# Mutations at a minibinder interface with a Clostridium ECF sigma factor

A tyrosine on one of the target's helices marks this site, lying between nonpolar side chains and a run of acidic ones. The target is an ECF subfamily RNA polymerase sigma-24 subunit from Clostridium, and the binder is a 65-residue minibinder that meets it with two helices.

Target sequence: MNIEKLVKKATKGNKDAFVELMKIYERDMYNLTRYMLGNNEATYDVVQDTILTVYEKISTLKNPSSFKSWLLKIVVNKSKSELSKQNKIIYLENSIEIPIIDKDLEKIELMSLVSNLPDDFKSVIILFYFNDLSYKEISEILDIPEGTVKSRLFRGKEILHKIIYMEEDKANGKG

Starting binder: PLEYFLDLFFRALERYERLIERLKSDDPDPESREEREKLIKRYGKRIKRFQKVIDDFEEEEEKKQ

A model of the two together, with the target as the first chain:
Amino acid sequence: MNIEKLVKKATKGNKDAFVELMKIYERDMYNLTRYMLGNNEATYDVVQDTILTVYEKISTLKNPSSFKSWLLKIVVNKSKSELSKQNKIIYLENSIEIPIIDKDLEKIELMSLVSNLPDDFKSVIILFYFNDLSYKEISEILDIPEGTVKSRLFRGKEILHKIIYMEEDKANGKG
Amino acid sequence: PLEYFLDLFFRALERYERLIERLKSDDPDPESREEREKLIKRYGKRIKRFQKVIDDFEEEEEKKQ
Repeated sequence: MNIEKLVKKATKGNKDAFVELMKIYERDMYNLTRYMLGNNEATYDVVQDTILTVYEKISTLKNPSSFKSWLLKIVVNKSKSELSKQNKIIYLENSIEIPIIDKDLEKIELMSLVSNLPDDFKSVIILFYFNDLSYKEISEILDIPEGTVKSRLFRGKEILHKIIYMEEDKANGKG
Repeated sequence: PLEYFLDLFFRALERYERLIERLKSDDPDPESREEREKLIKRYGKRIKRFQKVIDDFEEEEEKKQ
């Protein structure tokens, strides 16, 4: 599948190409949002708003090869806005399902551990390891210097190592 | 594939309509009233945006007929 061809068509108004792009990135949008927010209702809202925003603005995308990072920046910005409102959010649905969940058990377990990281470390870990973005792309998405991306990745990995080590100690009966 | 995505948009639109109705019919405590009104306005804007997308897609499908 040639994603750049789909992006070029979608930027010119092709609705079938737009739909196909959203299907390709649906999992990435839901996973990134879910691990930033930790709530299914808020995740659903952010992803739906993202899809609307992409539809409305995809014609402004200048470089088709930048689509993935451009899309994920929209997700991050909307997720951060939602996080800043969490104490004021009124949740009305307690059982909404989000449409796509990764079925790889090791990846699911790792992402659960990542969801427990402080927000600054969580974002860089997800973008780097789960979305395969460069330090430069992450720097641009998060509006932080590349040096900060590197230090947050290092620190986030340290925290994950400690969490994993402590969970293994509990499983081995060192209570 | 296009009908599947339109169905997702219709489901989203119906959800926001239900949430607005619930926000309006609940007995709000004074502490949350302002936030409830903000949510109603936000969801109303989303309904309009989703309706426009649905209309655009349906209009294109009619031209293909």

All structures and binding changes here are computational predictions, not measurements. Each step mutates the baseline, the best binder so far, and is compared with it.

## The nonpolar patch and its surroundings

Step 1 tests F5L, and predicted affinity goes down. Binder F5, in helix 1, rests against target V19, M22 and I51, whereas the leucine variant cannot be placed reliably. Leucine is also hydrophobic, so the difference may lie in side-chain shape. F5 stays.

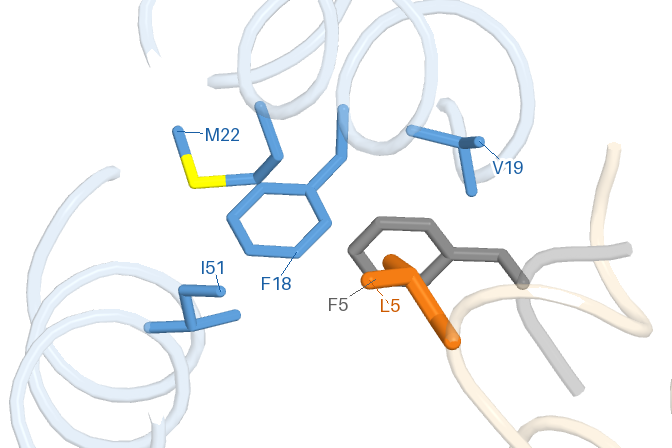
F5L is shown with target F18, V19, M22 and I51, with the old side chain gray, the new one orange and the target residues blue. Each close-up shows one of several predicted models, with close polar atoms joined by dashes; the discussion ignores those that don't recur across predictions.

Once F5V+R46Y is introduced in step 2, the binder is predicted to be neither tighter nor weaker. V5 contacts target F18 and V19, while Y46 adds a hydrogen bond to target D49, which R46 already touches. Binder Y4 reaches target V19 and E26, but binder R15 loses its salt bridge to target E41 and some packing. These gains and losses may cancel, and the baseline is unchanged.

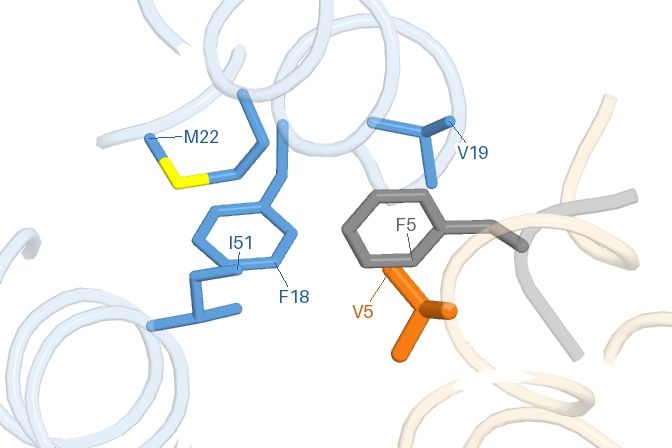
F5V is shown beside target F18, V19, M22 and I51.

For the A12E variant in step 3, predicted affinity declines sharply. Binder A12 only grazes target Y44 and Q48, and the glutamate variant has no dependable pose. A longer, negatively charged side chain probably fits poorly so close to an acidic target helix. Alanine is retained.

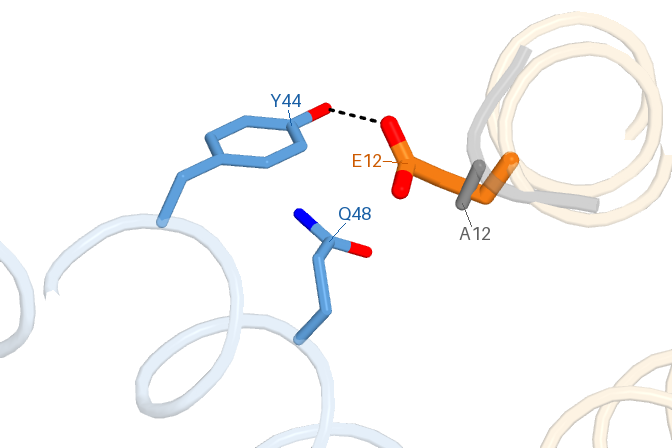
A12E is shown with target Y44 and Q48.

Step 4, L2I+L39Y, registers a drop in computed affinity. Binder L2 lightly touches target D16 and V19, and binder L39 lies against target I90. The new contacts are uncertain, so the effects of altered branching and added bulk cannot be separated. Neither mutation is kept.

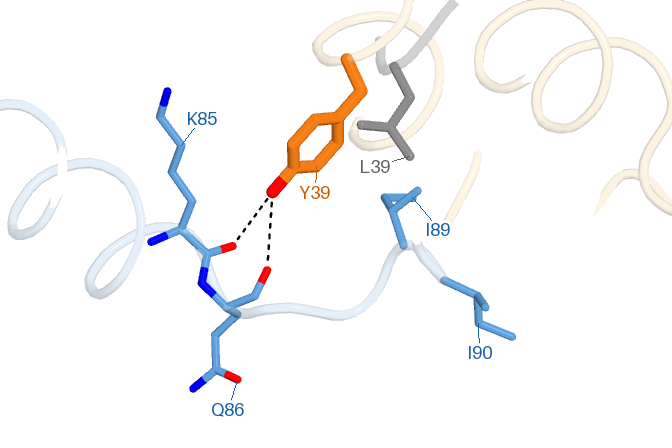
L39Y is shown near target K85, Q86, I89 and I90.

## The acidic patch and target Y55

With R15L in step 5, the design becomes a weaker binder in the model. Binder R15 forms salt bridges with target E41, D45 and E93 and leans on target Y44 and I96. Leucine cannot pair with these acids, which plausibly explains why no clear binding mode emerges. R15 remains.

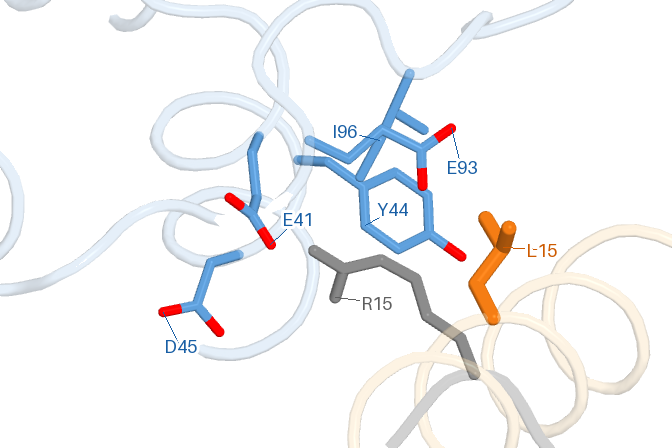
R15L is shown among target E41, Y44, D45, E93 and I96.

For R15Q+D56S in step 6, predicted affinity falls steeply, and the pair is discarded. Glutamine is polar but lacks the charge behind the R15 salt bridges. Serine shortens binder D56, which hydrogen-bonds to target Y55. The complex is poorly defined, and either change could contribute.

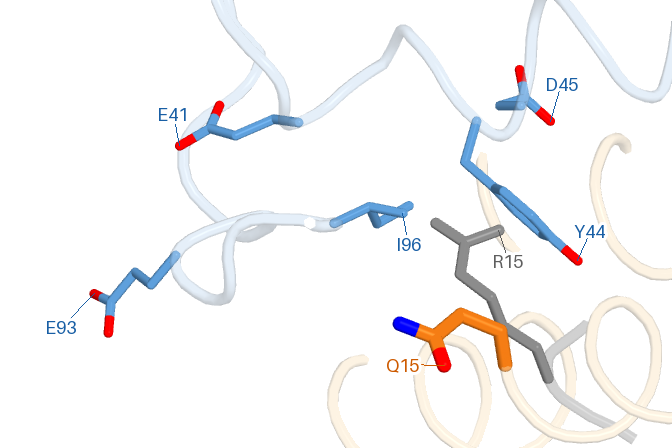
R15Q is shown with target E41, Y44, D45, E93 and I96.

Step 7 tests S32D+D56E, and modelled affinity moves down. Binder position 32 loses its faint contact with target I90, while binder E56 preserves the hydrogen bond to target Y55. Elsewhere, packing disappears between binder R15 and target I96, and between binder L19 and target E93. These losses may account for the decline, and the starting design remains the baseline.

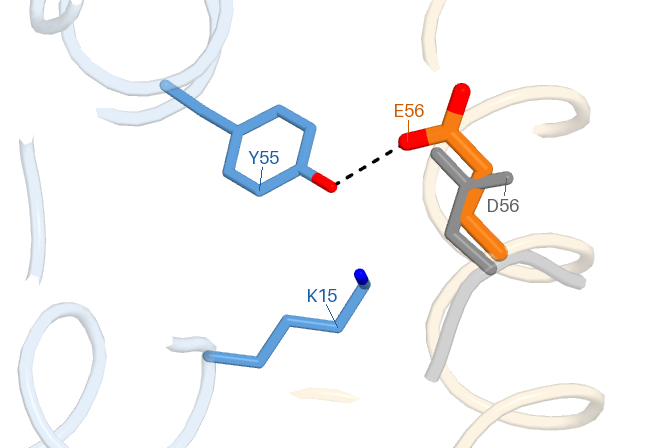
D56E is shown beside target K15 and Y55.

## The start of helix 1 and the end of helix 2

Once Y4W is introduced in step 8, the design becomes a tighter predicted binder. Binder Y4 has no stable target contact, but W4 lies across target V19, M22, K23 and E26 and hydrogen-bonds to E26. The larger indole appears to suit a surface where nonpolar residues meet a charged rim.

The pose also shifts. Binder F9 gains target L52, and binder A12 and R15 engage target Q48, while binder F5 and R15 release target M22 and E93, respectively. Y4W joins the baseline.

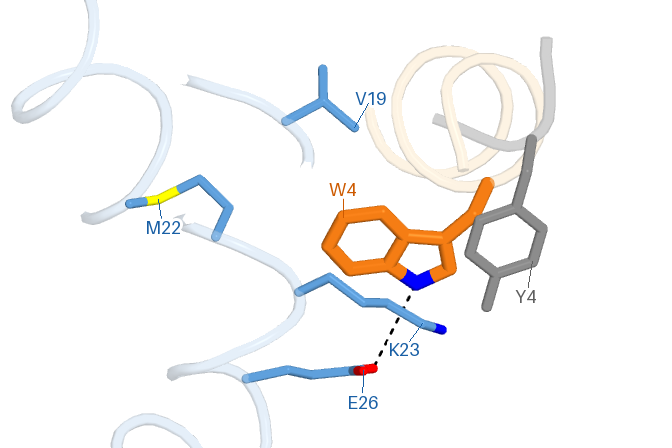
Y4W is shown with target V19, M22, K23 and E26.

For D56Y+K64R in step 9, computed affinity declines greatly. In the new baseline, binder D56 brushes target K15 and Y55, and binder K64 forms a salt bridge with target D16. Arginine conserves that charge, which casts suspicion on the bulky tyrosine, but the variant yields no reliable structure to support this. Both mutations are dropped.

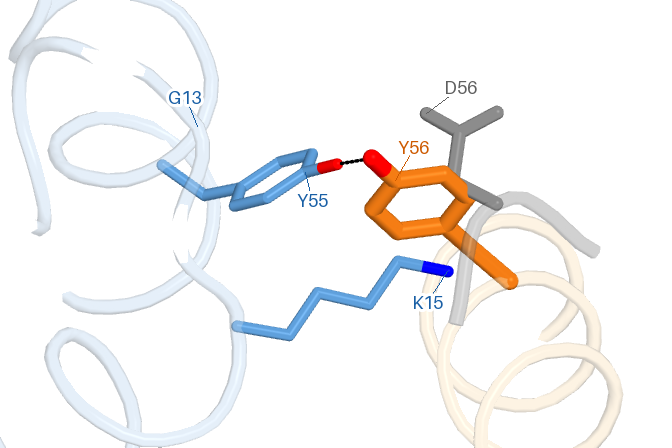
D56Y is shown near target G13, K15 and Y55.

Step 10, A12L+R49V, sends predicted affinity far down and is not carried forward. Binder A12 sits against target Q48, while binder R49 covers target L52 and pairs with target E56. The variant's placement is unresolved. Leucine may crowd position 12, as glutamate may in step 3, and valine cannot supply the salt bridge.

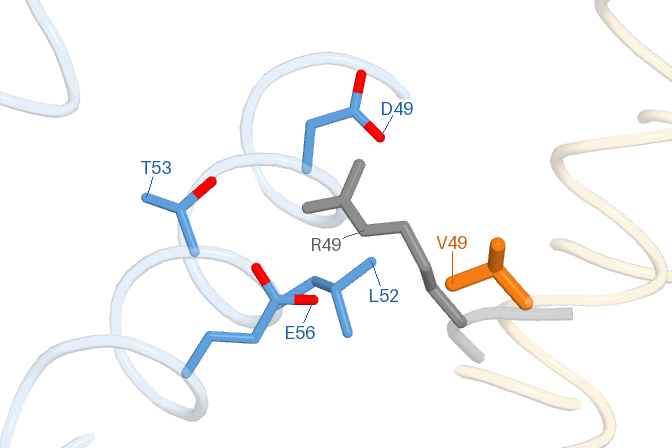
R49V is shown with target D49, L52, T53 and E56.

With P1D in step 11, the binder is expected to be about as tight as before. Proline skims target V19, and aspartate similarly skims target V19 and K23, suggesting a peripheral position. A salt bridge appears between binder E60 and target K15 without evident benefit. P1 stays.

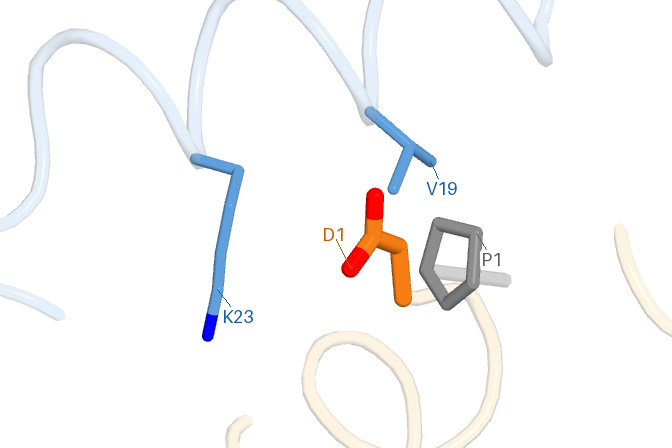
P1D is shown beside target V19 and K23.

## The face spanning target V19, Q48 and Y55

For F5Y+Y16S in step 12, modelled affinity drops sharply. Binder F5 contacts target F18, V19 and I51, but Y5 keeps only V19, and S16 loses the light touch of binder Y16 on target D45. The hydrogen bonds from binder W4 and R15 vanish, as does the contact of binder F9 with target L52. A hydroxyl may be unwelcome in the nonpolar patch, although Y16S could also be responsible. The baseline stands.

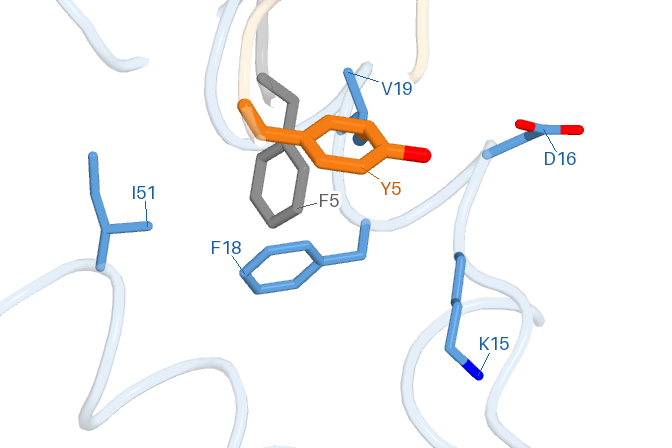
F5Y is shown with target K15, D16, F18, V19 and I51.

Step 13 tests Y16L+V53N, and predicted affinity is much lower. Binder Y16 lies at the edge of target D45, and binder V53 rests on target Y55. No trustworthy pose results. Asparagine may be too polar against the aromatic ring, but this pair also removes Y16, so the cause stays open. Neither change is adopted.

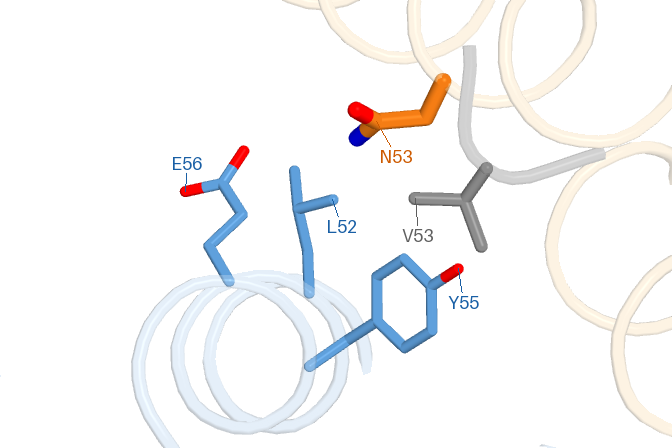
V53N is shown near target L52, Y55 and E56.

Once L8K is introduced in step 14, predicted binding is essentially unchanged. Binder L8 contacts target Q48, whereas K8 forms a salt bridge with target E26. In the shifted pose, binder R15 and R18 pair with target E93, and binder Y16 hydrogen-bonds to target D45. However, binder W4 loses target M22 and its hydrogen bond to E26, and binder A12 leaves target Q48. The trade appears even, and L8 is retained.

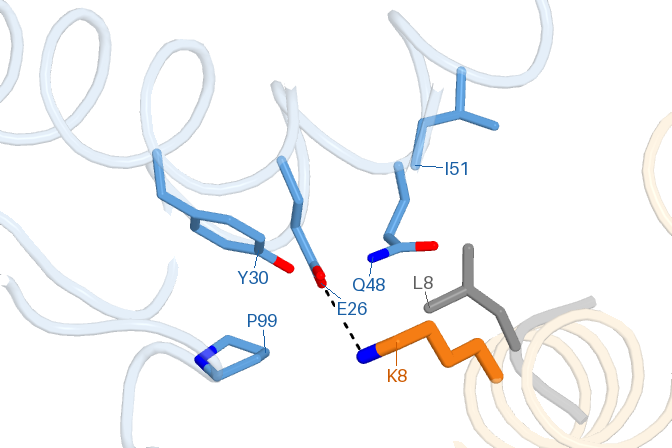
L8K is shown with target E26, Y30, Q48, I51 and P99.

For F5V+D56N in step 15, computed affinity declines steeply, and the pair is set aside. V5 keeps target V19 but gives up F18 and I51, while N56 touches target K15 and Y55 as lightly as aspartate does. Binder W4 loses its hydrogen bond, though binder V53 gains target L52 and binder E60 pairs with target K15. The contacts do not explain so large a drop.

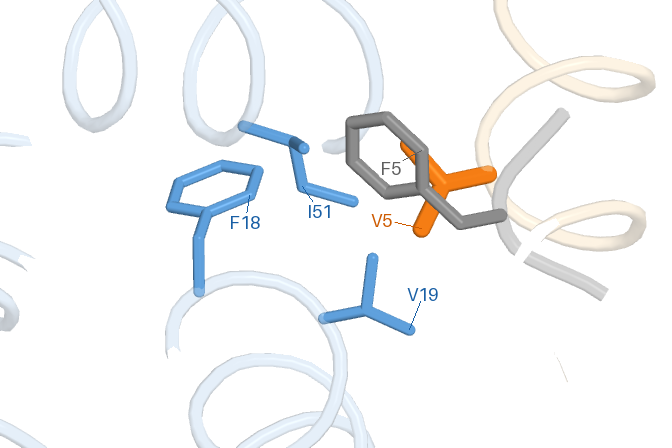
F5V is shown beside target F18, V19 and I51.

Step 16, F5V+V53A, moves predicted affinity up, and both mutations enter the baseline. V5 again holds only target V19, and A53 maintains the contact with target Y55. Binder L2 now reaches target K15, and binder F57 trades target V19 for F18, although the hydrogen bonds from binder W4 and R15 are lost. The two smaller side chains may let their neighbours settle against the target, but neither can be credited alone. Since step 15 shares F5V, the accompanying mutation evidently matters.

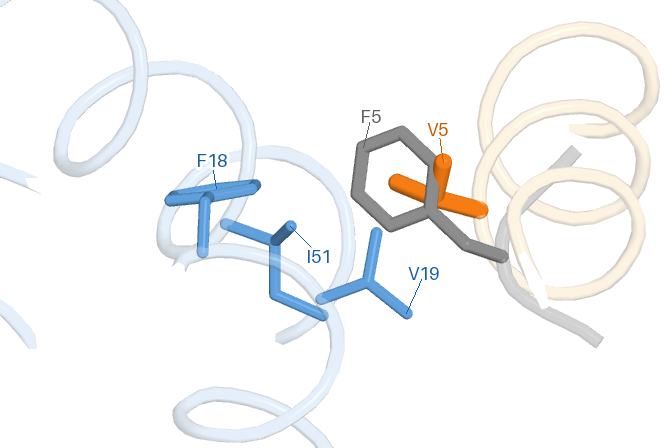
F5V is shown with target F18, V19 and I51.

## The interface as a whole

The best design carries Y4W+F5V+V53A. Its interface is modelled with confidence, and it is predicted to bind far better than the starting design.

Final binder: PLEWVLDLFFRALERYERLIERLKSDDPDPESREEREKLIKRYGKRIKRFQKAIDDFEEEEEKKQ

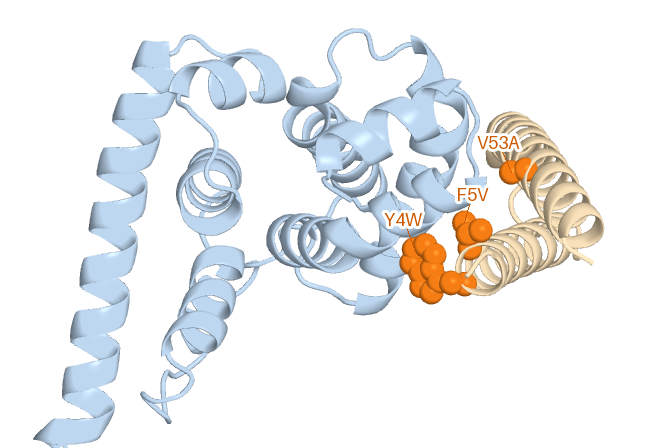
The final complex is shown with the target pale blue, the binder pale orange and the side chains that differ from the start as orange spheres.

On helix 1, the predictions favor tryptophan at binder position 4, against target M22, K23 and E26, the only gain traced to a single mutation. Nonpolar binder residues V5, L8 and F9 cover target V19, I51 and L52. Position 12 appears to need a small side chain beside target Q48, and position 15 a positive one facing target E41 and D45. Binder Y16 hydrogen-bonds to target D49.

On helix 2, the favored design surrounds target Y55 with binder A53, D56 and F57, and sets binder F50 on target Q48 and L52. Binder R46, R49 and K64 supply positive charge to target D49, E56 and D16, respectively.

The predictions argue against glutamate at binder position 12, loss of charge at 15 and leucine at 5, while the result with valine at 5 depends on its partner. Every replacement of binder Y16, R49 or D56 also accompanies weaker predicted binding, though always alongside another mutation. Added salt bridges do not by themselves raise predicted affinity, so the favored approach is to extend nonpolar coverage while keeping charge matched to the target's acidic helix.